Researcher: A leucine in the tail of our target, a bacterial BrnT family toxin, lies against both a helix and a strand of an 86-residue minibinder.

The target is: MFEWNEDKRGLSLKKHGIDFRDAVEIFETDYLCLSGRSEIEIREIAVGYLNGSYLAVVFTMRGDVIRIITVRKARQDERKAYDAYVARRDTKDEEPNRLGPRQGGAGS

The starting binder is: SREIERQIEEAARRHGVSLDDLRRYYEEARRNILSRPVPEGERLSRAFKVTLGGRDFLLMLYYFRAKGGPTEIRRVPLVAKPPRRQ

Modelled complex:
């Protein structure tokens, strides 16, 4: 389950052209997780490449719920870290994070 | 580990999904993570798309590799996915 503040979703959409509802798809990519900068609460940053752009999704885990705090374009240092991460993993398969039996995959 | 098994059991109960199916997804995800080089000293996570009881989830694995040590899985949240917008 995902949650967010609707006013923050609207602001991100106007400010960066990024809708939270689309940005959550980053968790279906081979994203790089970084620690957040906030000293008040534990935040995580999912850095990934989605729809032709490098995005940074700032979130926190509330049990089994992902709370989206904000979404923005990735900074240059975050992009470099992501590109280095991707280069180390040795795979280029689409949807490397899909598990289990799927329609259209293996012969049925 | 015993702690990860407890988290898997709790997640299966909380979401009302097959414990055996979730265990199989976890082992596949764990194998996938361990098949890649893991940098030392970094707290990392991966999310895997899984289907349990006809419902879509993200199975998230949080992991860490200490210097000179093996990679350890530390947390395994199971996140229900929102319905697709299309």
């Amino acid at each position: 389950m995902f949650e967010w503040n609707e006013d923050k979703r609207g602001l991100s959409l106007k400010k960066h052209g990024i809708d939270f509802r689309d940005a959550v798809e980053i968790f279906e990519t081979d994203y790089l997780c970084l620690s957040g900068r906030s000293e008040i609460e534990i935040r995580e940053i999912a850095v990934g490449y989605l729809n032709g752009s490098y995005l940074a999704v700032v979130f926190t885990m509330r049990g089994d719920v992902i709370r989206i705090i904000t979404v923005r374009k990735a900074r240059q240092d975050e992009r470099k870290a992501y590109d280095a991460y991707v280069a180390r993993r040795d795979t280029k398969d689409e949807e490397p994070n899909r598990l289990g039996p799927r329609q259209g995959g293996a012969g049925s | 580990s015993r702690e990860i098994e407890r988290q898997i059991e709790e997640a299966a109960r909380r979401h009302g999904v097959s414990l055996d199916d979730l265990r199989r997804y976890y082992e596949e995800a764990r194998r996938n993570i361990l098949s890649r080089p893991v940098p030392e000293g970094e707290r990392l996570s991966r999310a895997f798309k899984v289907t349990l009881g006809g419902r879509d989830f993200l199975l998230m694995l949080y992991y860490f590799r200490a210097k000179g040590g093996p990679t350890e899985i530390r947390r395994v949240p199971l996140v229900a996915k929102p319905p697709r917008r299309q």

Modeller: That is target L99, held by binder Y25, E28, F48 and V50. Every structure and binding effect here is computed, with nothing measured in an assay. Changed residues are always the binder's, and the partners they touch are the target's.

Researcher: F48, in the first strand, rests against target N97 and L99. Loop residue R85 pairs with D22 but also lies against the like-charged R21. Verdict on F48N+R85N?

Modeller: Strongly detrimental, by prediction, so the starting design remains the current lead. No reliable bound arrangement emerges. Asparagine probably covers L99 poorly compared with an aromatic ring, though losing the salt bridge could also matter.

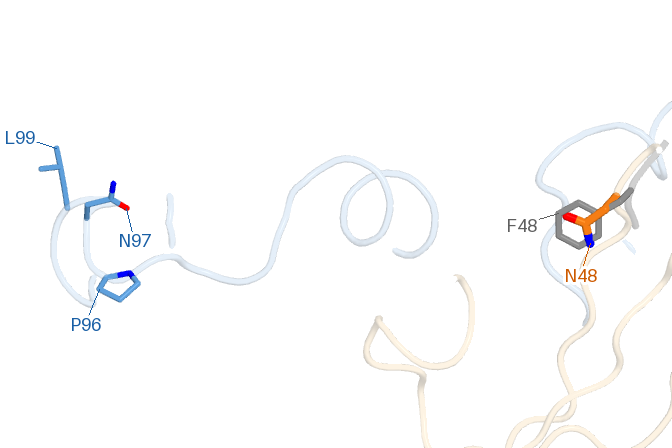
F48N beside target P96, N97 and L99, with the old side chain gray, the new one orange and target residues blue. Dashes in these pictures mark polar contacts in a single prediction; the text follows the consensus of the predictions, so the two can differ.

Researcher: Loop residue R43 grazes target C33, and A47 in the first strand sits against F27 and Y31. What's the verdict on R43I+A47G?

Modeller: Unfavourable, with much weaker predicted binding. The binder cannot be placed confidently. Glycine removes the methyl group facing those rings and may loosen the strand, but its effect isn't isolated.

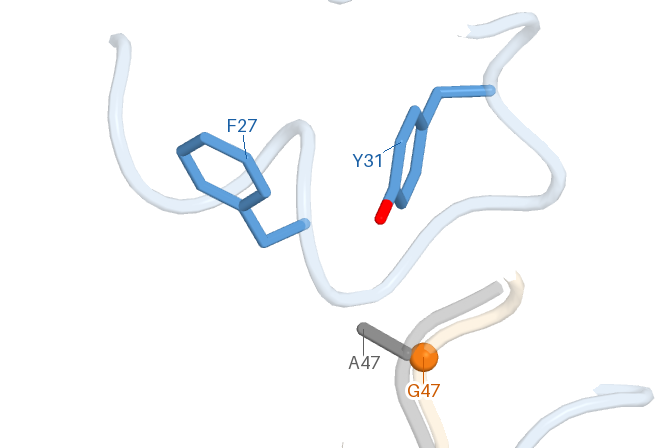
A47G laid onto the earlier pose, near target F27 and Y31.

Researcher: Loop residue P37 has no lasting contact. In the first strand, R46 pairs with target D30 and hydrogen-bonds to N97, while A47 meets F27 and Y31. Is binding better after P37F+R46K+A47S, or not?

Modeller: Better, yes, as predicted, and this becomes the current lead. F37 lies against target R88, K46 keeps both bonds, and S47 touches and hydrogen-bonds to Y31. Binder E28 also gains a bond to the G100 backbone, and binder R85 no longer sits close to R21. The added ring and hydroxyl may both help; credit can't be divided.

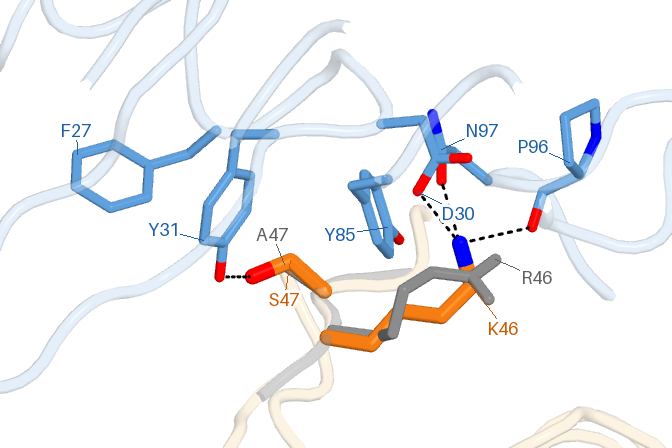
R46K+A47S among target F27, D30, Y31, Y85 and N97.

Researcher: A11 in the first helix brushes target D64, and S35 in the second has no regular partner. Is the A11L+S35K version a better binder than the current lead?

Modeller: Yes, it's predicted to be the better binder, and both changes carry forward. L11 still only brushes D64 and K35 finds no stable partner, so the contacts don't explain the gain.

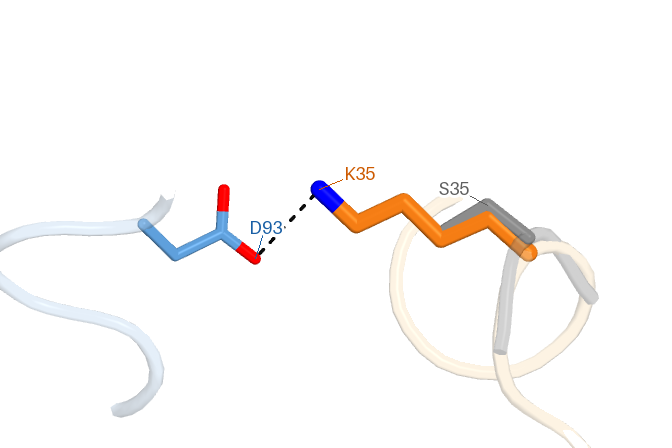
S35K near target D93.

Researcher: F37 leans on target R88, M60 in the second strand nestles against M61 and I66, and R85 pairs with D22. Verdict on F37H+M60V+R85H?

Modeller: Heavily detrimental in the prediction. None of the new residues keeps a lasting contact. Valine is probably too short for that hydrophobic patch, and mostly uncharged histidine is a poor salt-bridge partner.

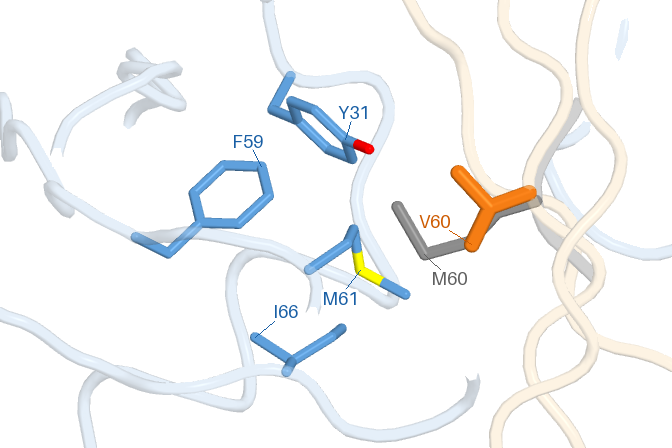
M60V facing target Y31, F59, M61 and I66.

Researcher: Loop residue P77 touches target M61, and V79 in the fourth strand covers M1 and I66. What's the verdict on P77Y+V79Q?

Modeller: Unfavourable, with far weaker binding expected. The placement is uncertain. Glutamine would put a polar group on a greasy surface, and tyrosine may crowd M61.

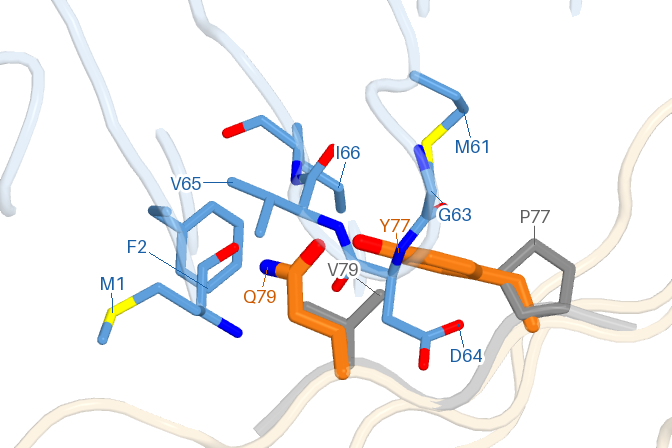
P77Y+V79Q overlaid on the earlier pose, with target M1, M61, D64 and I66.

Researcher: S47 bonds to target Y31. Y62, in the second strand, lies against E44 and M61 and hydrogen-bonds to E44. Is binding better after S47A+Y62K, or not?

Modeller: No, it's predicted to be worse. A47 bonds to Y31 through backbone, K62 forms a salt bridge with E44 and still touches M61, and binder L44 settles against C33. The charge pair may not repay the loss of the ring, the serine hydroxyl, or both.

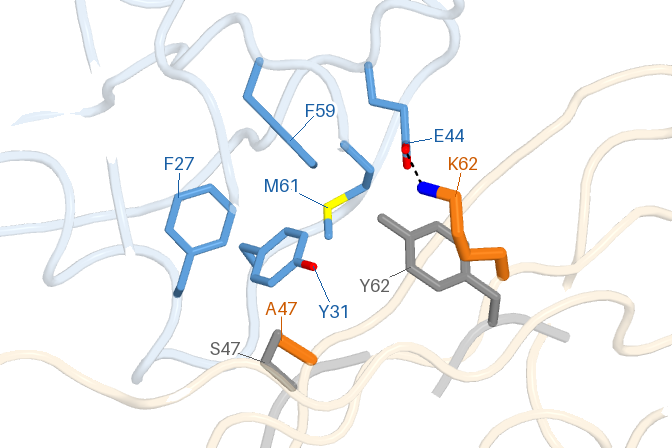
S47A+Y62K with target Y31, E44 and M61.

Researcher: Y25 in the second helix covers target L99 and G100, and S45 in the first strand hydrogen-bonds to Y31. Does the Y25R+S45I version bind better than the current lead?

Modeller: No, it's modelled as a much poorer binder, with no dependable pose. Isoleucine lacks serine's hydroxyl, and arginine brings charge beside a leucine; either could be responsible.

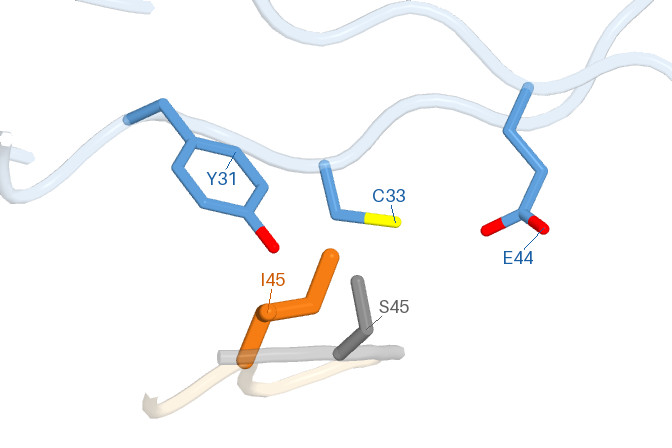
S45I placed on the earlier pose, beside target Y31, C33 and E44.

Researcher: A29 in the second helix and L59 in the second strand each just reach target L99. Verdict on A29G+L59R?

Modeller: Very detrimental, as computed, and the complex is poorly defined. Such light contacts explain little. Glycine may weaken the helix, or arginine may disturb the binder's own packing.

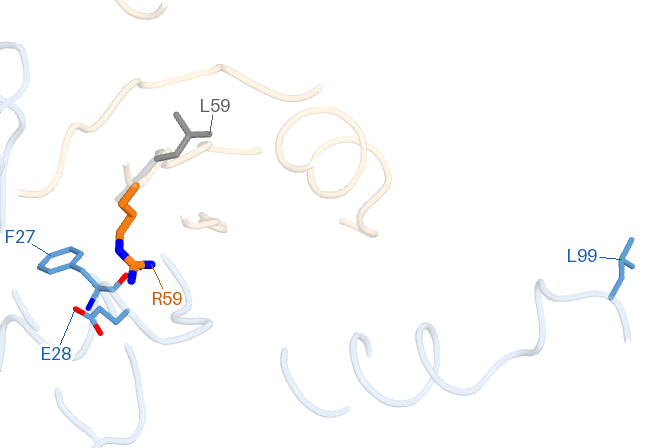
L59R near target F27, E28 and L99.

Researcher: Binder E28, in the second helix, rests on target L99, and L78 in the fourth strand has a backbone hydrogen bond with D64. What's the verdict on E28D+L78D?

Modeller: Unfavourable: predicted binding falls sharply. The binder sits differently, with D28 lacking a regular partner and D78 skimming target R21. Aspartate may be too short at 28, or be repelled by D64 at 78.

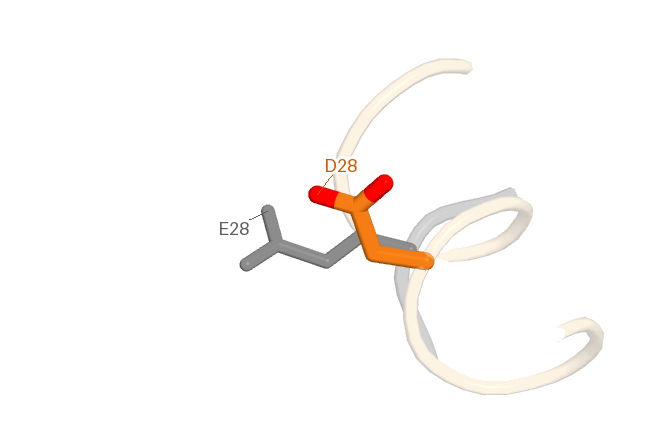
E28D with the old binder laid onto the new pose and no target residue near enough to draw.

Researcher: K35 has no firm contact, M60 sits on target M61 and I66, and R75 in the third strand grazes M61. Is binding better after K35H+M60V+R75W, or not?

Modeller: No, the prediction is far worse, without a trustworthy placement. Shortening M60 is again a suspect, though the bulky tryptophan could also interfere.

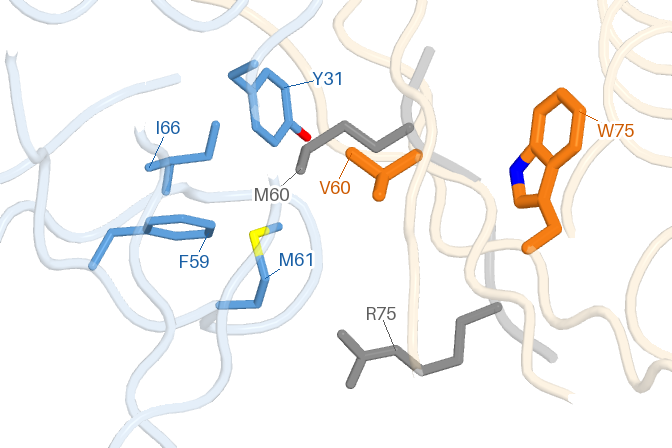
M60V+R75W mapped onto the earlier pose, with target Y31, M61 and I66.

Researcher: H15 in the first helix hydrogen-bonds to target D64, F48 meets N97 and L99, and M60 meets M61 and I66. Is the H15Y+F48Q+M60N mutant a better binder than the current lead?

Modeller: No, it's expected to be much poorer, and its pose is unresolved. Polar amides replace two hydrophobic side chains, plausibly weakening both patches, while tyrosine may not preserve the D64 bond.

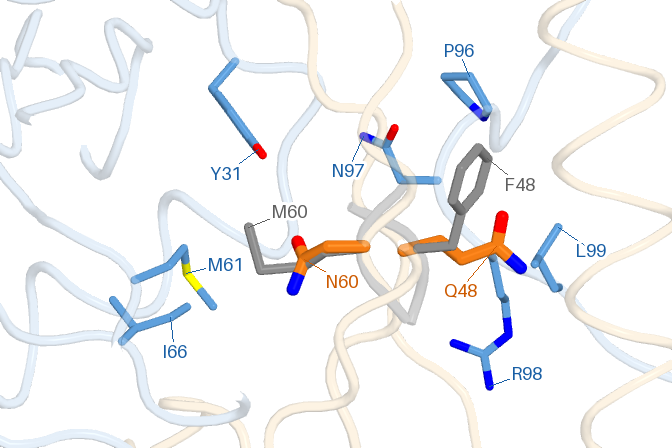
F48Q+M60N laid onto the earlier pose, with target M61, I66, N97 and L99.

Researcher: Y25 covers target L99 and G100, F37 touches R88, and L44 in the first strand brushes C33. Verdict on Y25L+F37P+L44E?

Modeller: Detrimental, the prediction says. In an altered pose, binder E44 hydrogen-bonds to target N5 and pairs with R67, L25 has no lasting contact, and P37 grazes R62. The new polar links apparently don't make up for the lost aromatic packing.

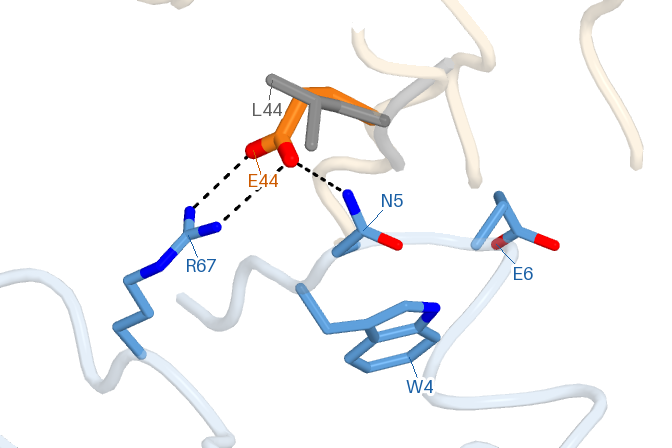
L44E near target N5 and R67, with the old binder laid onto the new pose.

Researcher: L11 skims target D64, and L58 in the second strand presses against F27. What's the verdict on L11F+L58S?

Modeller: Unfavourable, with much weaker modelled binding and no convincing arrangement. Serine is probably too small and polar to cover F27, although extra bulk at 11 may contribute.

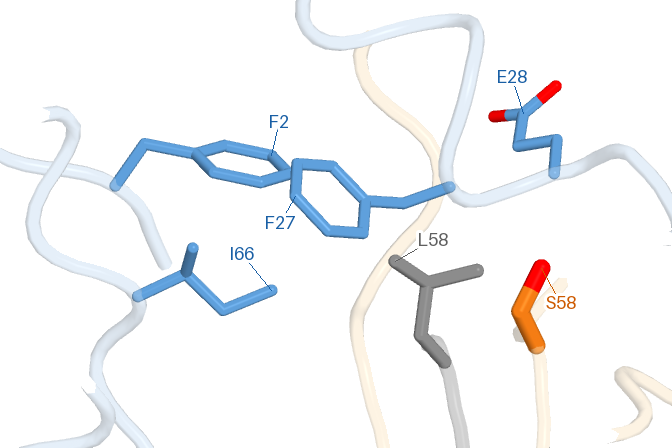
L58S beside target F2, F27, E28 and I66.

Researcher: L78 has its backbone bond with target D64, and A80, in the same strand, bonds backbone to backbone with M1. Is binding better after L78D+A80V, or not?

Modeller: No, it's computed to be far worse, and the binder's position is doubtful. An acid beside D64 is again a plausible cause; valine's share is unknown.

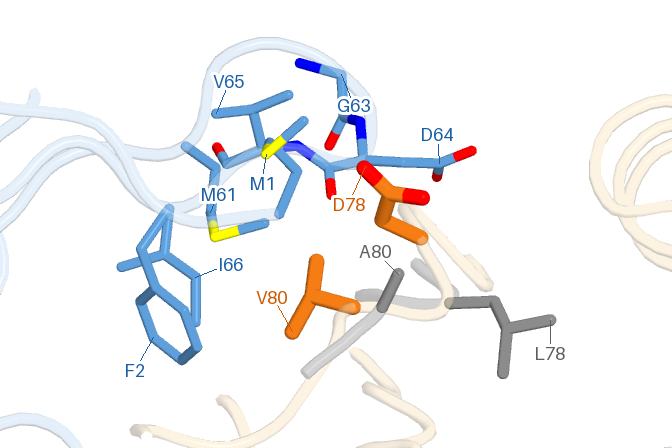
L78D+A80V overlaid on the earlier pose, with target M1, F2 and D64.

Researcher: L58 touches target F27, and loop residue K81 forms a salt bridge with target E28. Does the L58S+K81T version bind better than the current lead?

Modeller: No, it's a far poorer binder by prediction, with no settled pose. Both L58S mutants fare badly, suggesting that F27 needs a hydrophobic partner, but this one also gives up a charge pair.

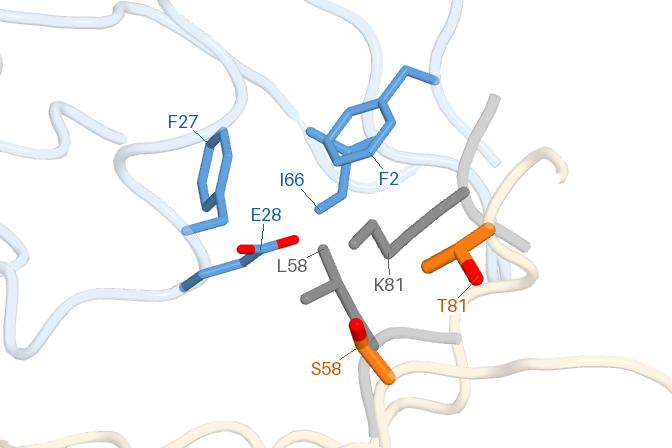
L58S+K81T with target F2, F27 and E28.

Researcher: F48 rests against target N97 and L99, which L59 only just reaches. Verdict on F48E+L59M?

Modeller: Severely detrimental, as modelled, with no reliable contacts to read. Methionine is a mild substitution, so I suspect the glutamate. Every polar replacement for F48 accompanies a large loss, though always alongside other changes.

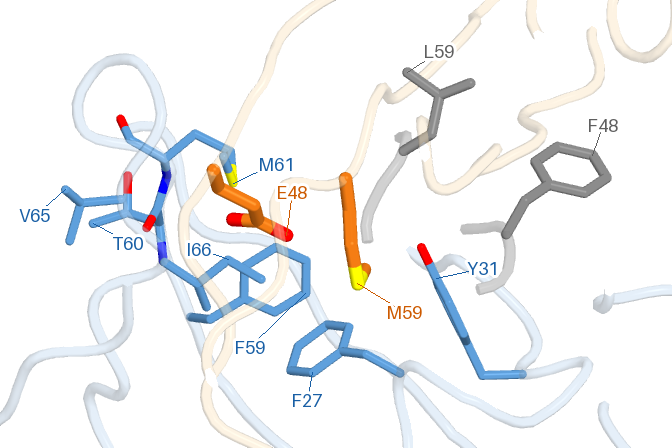
F48E+L59M placed on the earlier pose, with target F27, Y31, M61 and I66.

Researcher: L44 brushes target C33, and A80 shares a backbone bond with M1. What's the verdict on L44A+A80P?

Modeller: Favourable: predicted binding improves, making this the current lead. A44 still brushes C33, and P80 keeps the M1 bond, presumably through its carbonyl. Binder K46 and K49 lose their bonds to N97, and S47 stops packing against Y31, so the contacts don't account for the gain. Proline may stiffen the strand in a useful shape.

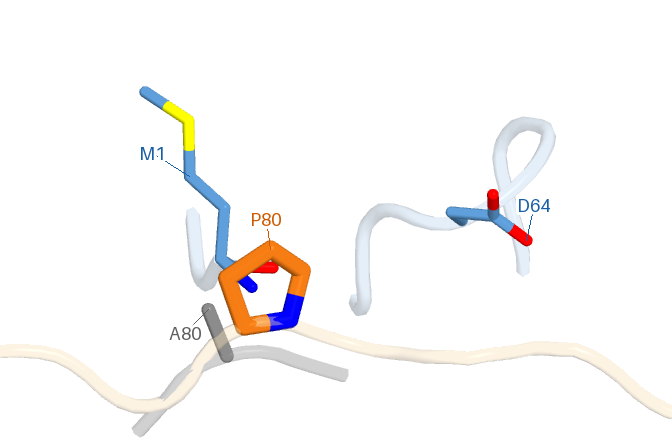
A80P beside target M1 and D64.

Researcher: K35 now grazes target E94 and E95. S47 bonds to the F27 backbone and has a backbone bond with N97, while Y62 bonds to E44 and touches M61. Is binding better after K35R+S47A+Y62E, or not?

Modeller: No, it's predicted to be worse. R35 has no regular partner, A47 touches Y31 with a backbone bond, and E62 keeps only M61. Binder R43, S45 and K49 gain bonds to target S35, E44 and N97 respectively, while L78 loses its D64 bond. Repulsion between binder E62 and target E44 may contribute, as may the missing ring or serine hydroxyl.

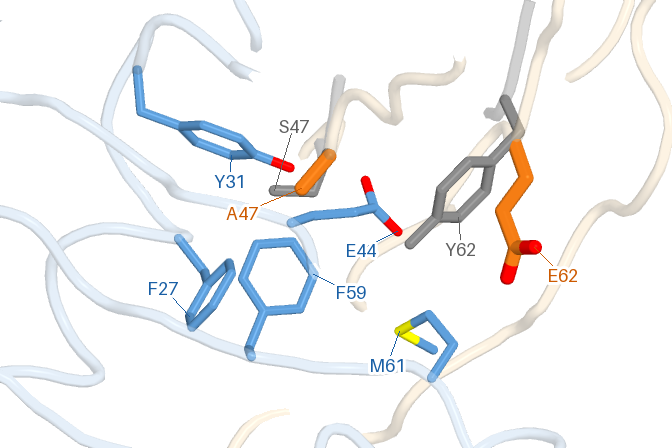
S47A+Y62E with target F27, Y31, E44 and M61.

Researcher: Which design comes out best overall?

Modeller: The one carrying A11L+S35K+P37F+L44A+R46K+A47S+A80P. It is predicted to bind far better than the start, with a confidently modelled interface.

Its sequence is: SREIERQIEELARRHGVSLDDLRRYYEEARRNILKRFVPEGERASKSFKVTLGGRDFLLMLYYFRAKGGPTEIRRVPLVPKPPRRQ

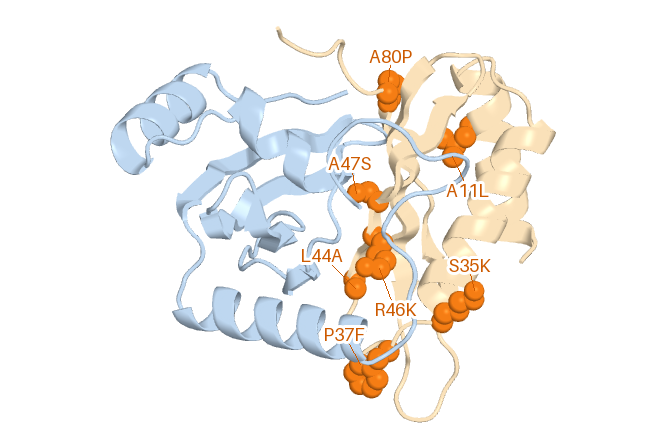
The whole final complex, with the target pale blue, the binder pale orange and side chains that differ from the start as orange spheres.

Researcher: What does this target want from a binder?

Modeller: The predictions favour hydrophobic cover in two places. Binder Y25, F48 and V50, together with binder E28, surround target L99. Binder L58, M60, P77, V79 and P82 cover the surface formed by target M1, F2, F27, M61 and I66.

Around these, they favour positive side chains facing target acids: R14 with D64, R36 and K46 with D30, K81 with E28, and R85 with D22. The best design also has small hydrogen-bonding serines at 45 and 47, an aromatic at 37 against target R88, tyrosine at 62 against target E44, and backbone bonds at 78 and 80, where proline fits.

They disfavour polar replacements at binder 48, 58 and 79, shorter side chains at 60, aspartate at 78, charge at 62, and glycine at 29 or 47. Each preference is inferred from combined changes. New salt bridges appear even in mutants predicted to bind worse, so the predictions favour preserving the hydrophobic and aromatic contacts first.